# Minibinder variants against UPF0102 protein FB556_1095

The target was the UPF0102 protein FB556_1095 from Micrococcaceae.

Target sequence: MTIKPSQHDHTALGRHGEELAAEALAGAGYQILEHNWLASTGEVDVIAYHRHQLVAIEVKTRLGTDFGDPLLSVNALQLRRVQRGLLDYKQAVYPKYAHTSMRVDIVGILVDPNGEITAELLQDVS

Starting minibinder sequence: MARFKISKETRDYILSFIVELFEEALKNGNYEELLKDSDGSTLPELIAYMESFIKNYREAKRRQ

Predicted starting complex, target first:
């Protein structure tokens, strides 16, 4: 077996979805701090500062014709892992954000066969 | 829930990359990652999706 566990979790399309999300978030006033930050609990897709909060953003990218609720739904187990990862980041850069609250956002990106790209943001799912 | 505004330039850049990714997959037959991104599609469904995507992109570019 190979070293591909991280490659299987992070496809080429997914990497470009994260790139799109980071650009969109920056345009919305987020200060992007990290991409694919490796925490003890796994990778956090994007870490940003926004509205006086430290934000972990998980990016979900899918090929399809329907941009339904499951794309933006939050698995409780994944949420806990991302929250822990963000806490790890906060500790790693101490004291920079010592008094900054934390939240988790989700960006969903849907690519349809007509070339339409939709990107939606669900803030503070934590 | 809010929708991001995606500029035409950014959209065109992303679409051109996706077409290259799909063309490469169709050429070499390597669909494993894309099947993961399609959430439950069968291989024939994915291939039809990619071919339709490329066709639509090329038609749109020809009209510009």
């Amino acid at each position: 077996m190979t070293i591909k566990p991280s490659q299987h979790d992070h496809t080429a399309l997914g990497r470009h979805g994260e790139e799109l999300a980071a650009e969109a978030l920056a345009g919305a006033g987020y200060q992007i701090l990290e991409h694919n930050w490796l925490a003890s609990t796994g990778e956090v897709d994007v870490i940003a500062y926004h509205r006086h909060q430290l934000v972990a953003i998980e990016v979900k990218t899918r090929l399809g014709t329907d941009f339904g609720d499951p794309l933006l739904s939050v698995n409780a187990l994944q949420l806990r892992r991302v929250q822990r990862g963000l806490l790890d980041y906060k500790q790693a850069v101490y004291p920079k954000y010592a008094h900054t609250s934390m939240r988790v956002d989700i960006v969903g990106i849907l690519v349809d066969p007509n070339g339409e790209i939709t990107a939606e943001l669900l803030q503070d799912v934590s | 829930m809010a929708r991001f505004k995606i500029s035409k330039e950014t959209r065109d850049y992303i679409l051109s990359f996706i077409v290259e990714l799909f063309e490469e997959a169709l050429k070499n037959g390597n669909y494993e990652e894309l099947l993961k991104d399609s959430d439950g599609s069968t291989l024939p469904e994915l291939i039809a999706y990619m071919e339709s995507f490329i066709k639509n992109y090329r038609e749109a570019k020809r009209r510009q």

All structures and effects on binding described here came from computational prediction, and none was measured in a laboratory.

## Ala2Gly

The Ala2Gly mutant was predicted to underperform the starting binder, which remained the working design. In the binder's N-terminal loop, either residue formed a backbone hydrogen bond with target Leu121, so the contacts did not explain the loss. Glycine may have made the loop too flexible.

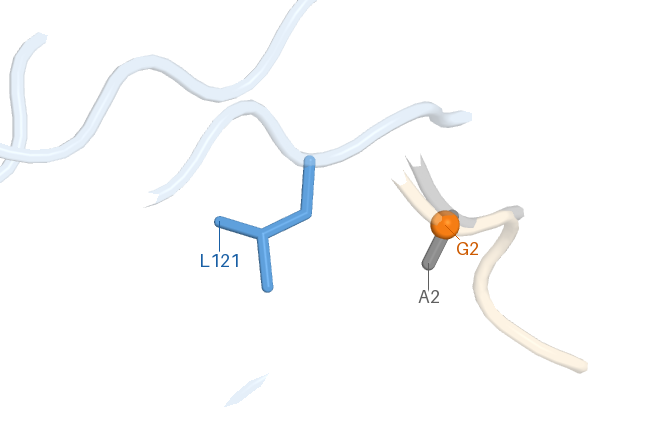
Ala2Gly beside target Leu121, with the old residue in gray, the new one in orange and the target in blue. The close-ups each come from a single predicted structure, whose polar contacts are dashed; some don't hold up in repeat predictions, and the text doesn't count them.

## Tyr13Arg/Ser41Met

Tyr13Arg/Ser41Met seemed to help predicted binding and became the working design. In binder helix 1, Tyr13 had only grazed target Glu19, whereas the positively charged arginine formed salt bridges with target Glu19 and Glu23. In a binder loop, Ser41 had made no lasting contact, while the longer, nonpolar methionine rested against target Leu63, taking over from binder Asp37. Both replacements were chemically plausible contributors, but neither was tested alone.

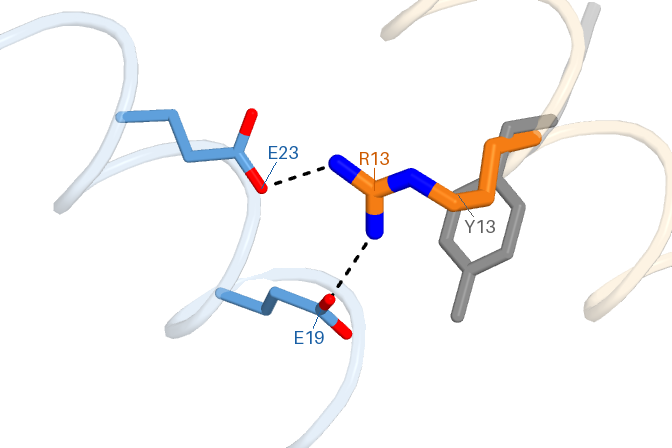
Tyr13Arg with target Glu19 and Glu23.

## Asp39Asn

With Asp39Asn, the binder was predicted to hold the target about as tightly as before, and the replacement was not kept. Either residue at this loop position only brushed target Arg62, which may be why removing the negative charge mattered little.

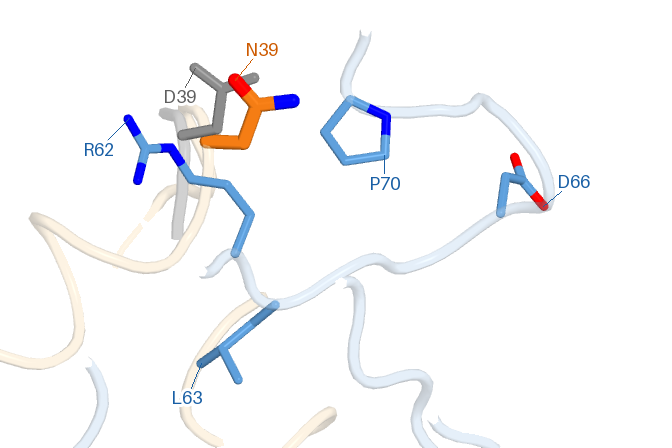
Asp39Asn with target Arg62, Leu63, Asp66 and Pro70.

## Thr10Leu/Ser52Leu

Thr10Leu/Ser52Leu probably made no real difference to computed affinity and was not carried forward. In helix 1, binder position 10 exchanged a hydrogen bond to target Glu23 for packing against target Leu20 and Glu23. In helix 3, Leu52 sat against target Pro113, which serine had scarcely reached. Binder Arg13 lost its salt bridge to target Glu19, so added packing may have been offset by lost polar contacts.

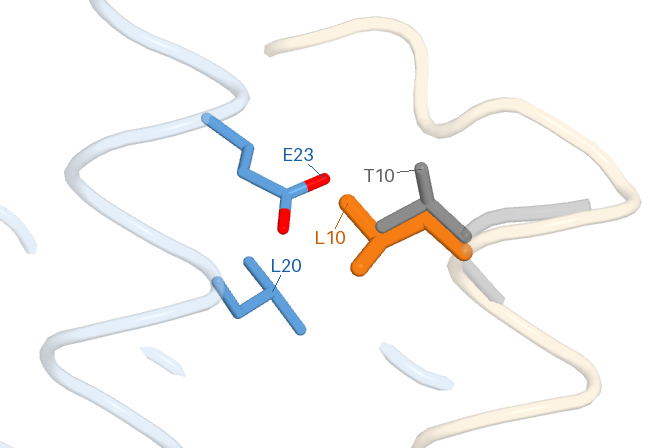
Thr10Leu with target Leu20 and Glu23.

## Phe4His/Glu33Leu

The result for Phe4His/Glu33Leu was poorer predicted binding, and the working design was retained. Phe4, in the binder's N-terminal loop, had occupied a hydrophobic patch formed by target Ala24, Leu25, Ala28, Val107, Ala119 and Leu121. The more polar histidine kept the backbone hydrogen bond to Ala119 but no longer reached Leu25 or Val107. In binder helix 2, Leu33 lay along target His10, Thr11 and Ala12 without the hydrogen bond that glutamate had made to the Ala12 backbone. Either replacement could have caused the decline.

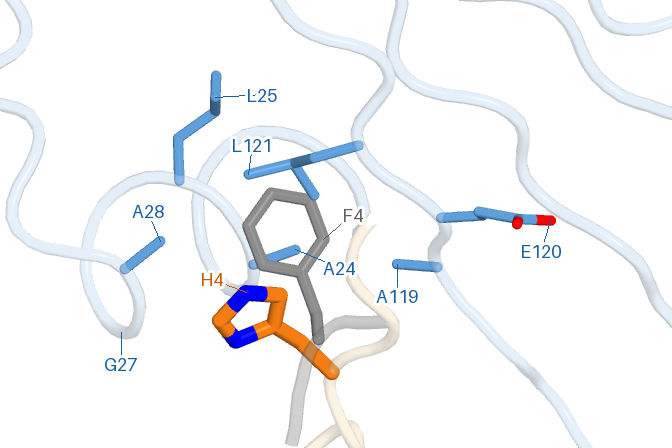
Phe4His amid target residues including Ala24, Leu25, Ala28, Ala119 and Leu121.

## Asp37Gly/Met41Ile

The binder carrying Asp37Gly/Met41Ile fell short of the working design in modelled binding and was set aside. Asp37, in helix 2, had hydrogen-bonded to target Thr11 and the Leu63 backbone, and Met41 had also touched Leu63. In the mutant the binder shifted, leaving Gly37 bonded to the backbone of target Lys4 and Ile41 against target Met1. The pair had apparently removed an anchor, although their separate effects were unknown.

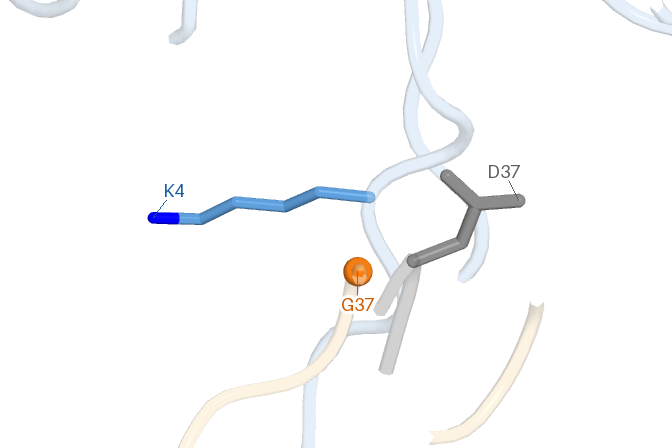
Asp37Gly with target Lys4, the old binder superimposed on the new pose.

## Phe4Tyr

Phe4Tyr appeared to hurt predicted binding and was not adopted. Tyrosine still touched target Ala24, Ala119 and Leu121, but lost Leu25, Ala28, Val107 and the backbone hydrogen bond to Ala119. Its added hydroxyl was probably too polar or too bulky for this hydrophobic patch.

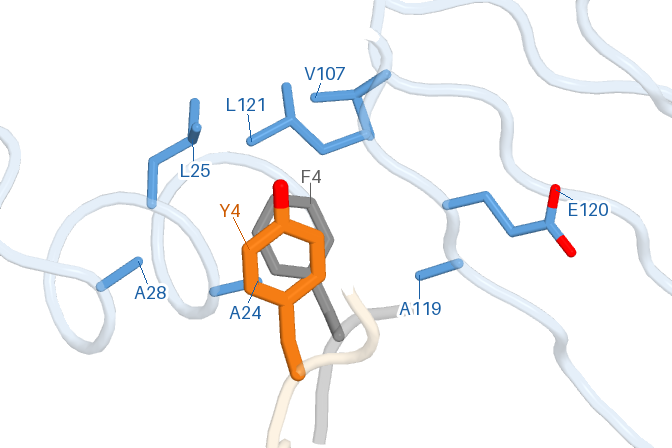
Phe4Tyr amid target residues including Ala24, Leu25, Val107, Ala119 and Leu121.

## Tyr49Arg

Tyr49Arg was predicted to make the binder stick far less tightly, so tyrosine was kept. From helix 3, Tyr49 had lain against target Leu63, Gly64, Asp112 and Pro113 and hydrogen-bonded to the backbones of Val111 and Asp112. Arginine only touched Pro113 and bonded to the Gly64 backbone. Binder Met41 also lost target Leu63, and binder Asn56 lost its bond to target Pro113. A flexible, charged chain seemed a poor substitute for a ring that combined broad packing with hydrogen bonding.

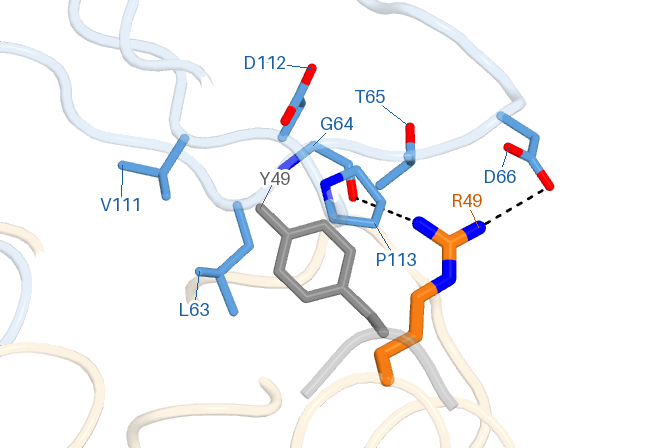
Tyr49Arg with target residues including Leu63, Gly64, Val111, Asp112 and Pro113.

## Phe17Met

Phe17Met most likely left computed affinity unchanged and was not retained. Methionine leaned on target His16 from helix 1 as phenylalanine had, suggesting that this contact did not require an aromatic ring.

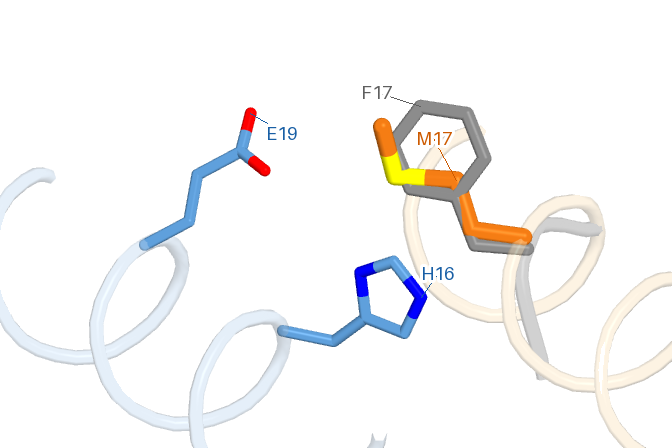
Phe17Met with target His16 and Glu19.

## Ser38Pro

The outcome of Ser38Pro was weaker predicted binding, and serine stayed. Ser38, in helix 2, had only skimmed target Leu63, and proline made no stable contact. However, the binder moved: its Leu21 and Asp37 lost target Leu13, and its Glu33 no longer rested on target Thr11. Proline cannot donate a backbone hydrogen bond and may have distorted the helix.

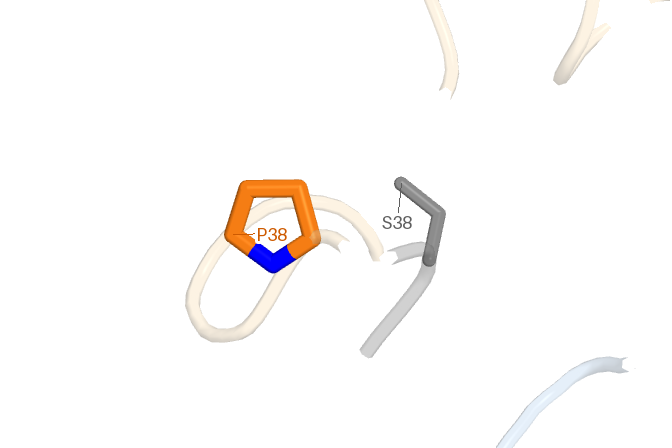
Ser38Pro with the old binder superimposed on the new pose and no target residue near enough to draw.

## Leu21Phe

The Leu21Phe mutant was predicted to bind far worse than the working design and was dropped. Both side chains reached from helix 1 to target Ala12 and Leu13, so the contacts offered no explanation. One possibility was that the larger, rigid ring fitted the available space poorly.

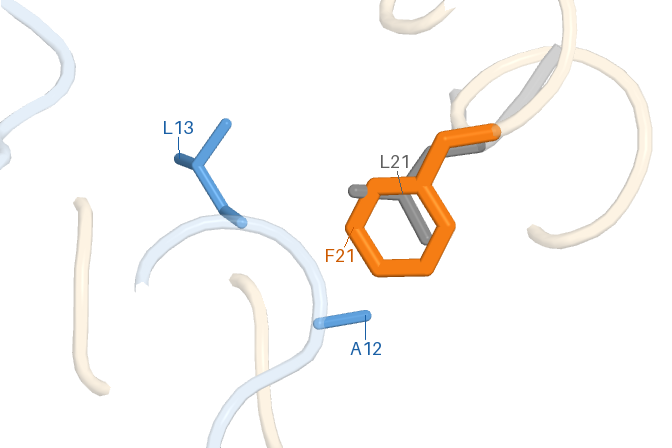
Leu21Phe with target Ala12 and Leu13.

## Phe17Lys

Phe17Lys appeared to strengthen modelled binding and entered the working design. Lysine preserved the contact with target His16 and added a salt bridge to target Glu19. Nearby, binder Ile14 exchanged target Ile117 for Glu19. Because uncharged methionine had also kept the His16 contact without any benefit, the gain probably came from placing a positive charge beside the acidic face of the target helix.

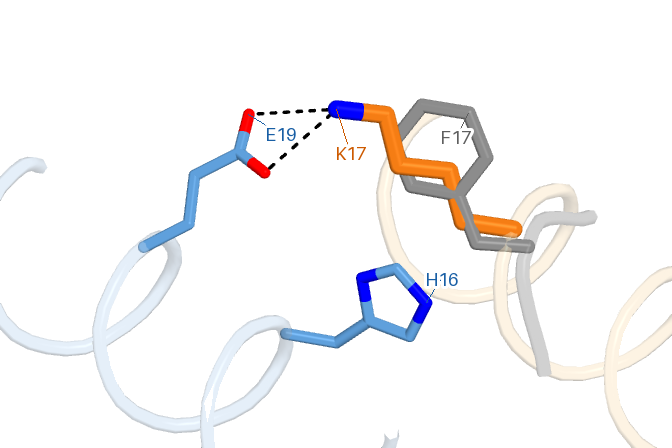
Phe17Lys with target His16 and Glu19.

## Arg11Gln/Glu33Met

Arg11Gln/Glu33Met loosened the binder's predicted grip and was not kept. Position 11, in helix 1, was at the margin of the interface with either residue. Met33 still touched target Thr11 but lacked glutamate's hydrogen bond to the target Ala12 backbone. The earlier mutant containing Leu33 had lost the same bond, making it a plausible cause, although position 33 was never changed alone.

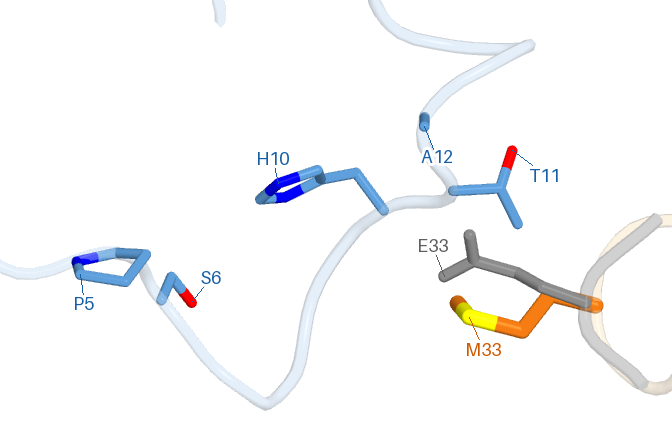
Glu33Met with target Pro5, Ser6, His10, Thr11 and Ala12.

## Phe4Leu

Phe4Leu gave a probable gain in computed affinity and was carried into the working design. Leucine retained target Ala24, Leu25, Val107, Ala119 and Leu121, along with the backbone hydrogen bond, while giving up Ala28 and Glu120. Binder Thr10 also gained contact with target Leu20. Unlike histidine and tyrosine, leucine is wholly nonpolar, and it may have settled into the patch more comfortably than the larger phenylalanine.

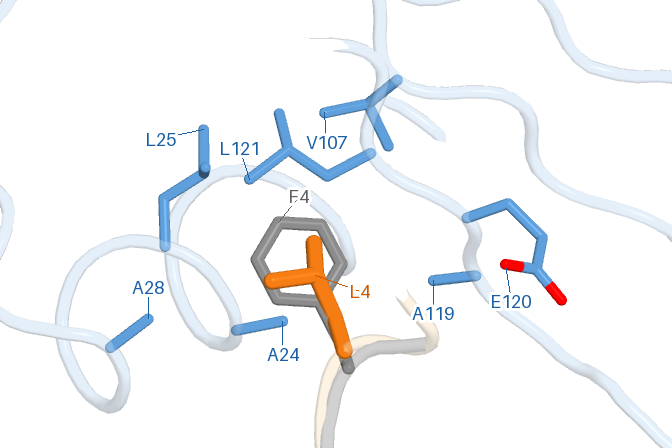
Phe4Leu with target Ala24, Leu25, Ala28, Val107, Ala119, Glu120 and Leu121.

## Arg11Val/Leu34Ala

On balance, Arg11Val/Leu34Ala left predicted binding unaffected, and it was not adopted. In the working design, Arg11 now formed a salt bridge with target Glu116, whereas valine only brushed target Ile117. Binder position 34, in helix 2, made just glancing contact with target Leu63 before and after. New contacts from binder Ile14 and Leu21 to target His16 may have compensated for the lost bridge.

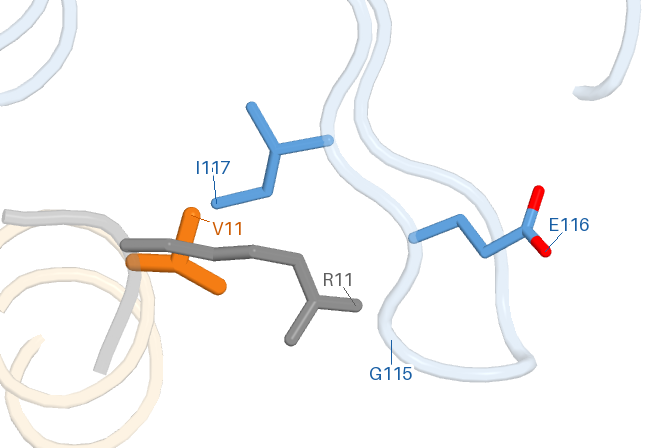
Arg11Val in the double mutant, with target Gly115, Glu116 and Ile117.

## Arg11Val

The binder carrying Arg11Val alone roughly matched the working design in predicted binding, and arginine was retained. Valine lost the salt bridge to target Glu116 and made no persistent contact of its own. That bridge therefore seemed dispensable, and comparison with the double mutant suggested that Leu34Ala had also mattered little.

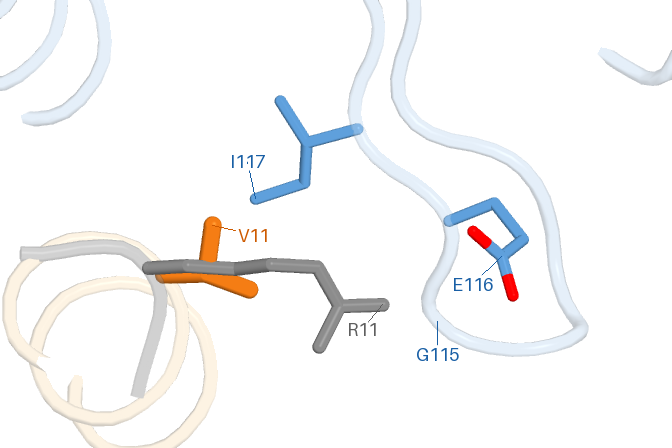
Arg11Val alone, with target Gly115, Glu116 and Ile117.

## Final design: Phe4Leu/Tyr13Arg/Phe17Lys/Ser41Met

The best design overall carried Phe4Leu/Tyr13Arg/Phe17Lys/Ser41Met. It was predicted to bind far better than the starting binder, and its interface was modelled with confidence.

Final sequence: MARLKISKETRDRILSKIVELFEEALKNGNYEELLKDSDGMTLPELIAYMESFIKNYREAKRRQ

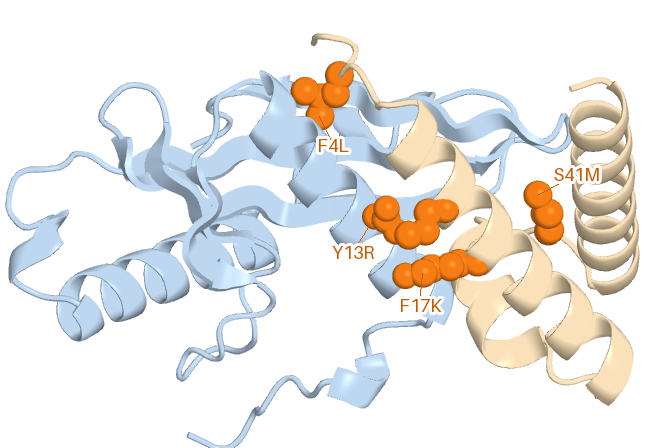
The final complex, with the target in pale blue, the binder in pale orange and side chains that differ from the start as orange spheres.

## What the predictions favored

The predictions favored a compact nonpolar side chain at binder position 4, with leucine the best of those tried against target Leu25, Val107 and Leu121. They also favored long, positively charged residues facing target Glu19 and Glu23, namely Lys17 and Arg13. The latter was only tested together with Met41, which covered target Leu63. Binder Leu21, against target Ala12 and Leu13, and binder Tyr49, spanning target Leu63 and Pro113, were the most sensitive sites examined. Paired replacements gave more tentative support for keeping hydrogen-bond acceptors at binder Glu33 and Asp37, near target Thr11 and Ala12.

Binder positions 10, 11, 34, 39 and 52 tolerated the replacements tried. The predictions disfavored polar rings at position 4, a bulky ring at 21, arginine at 49, and replacements likely to disturb the backbone, such as glycine at 2 and proline at 38.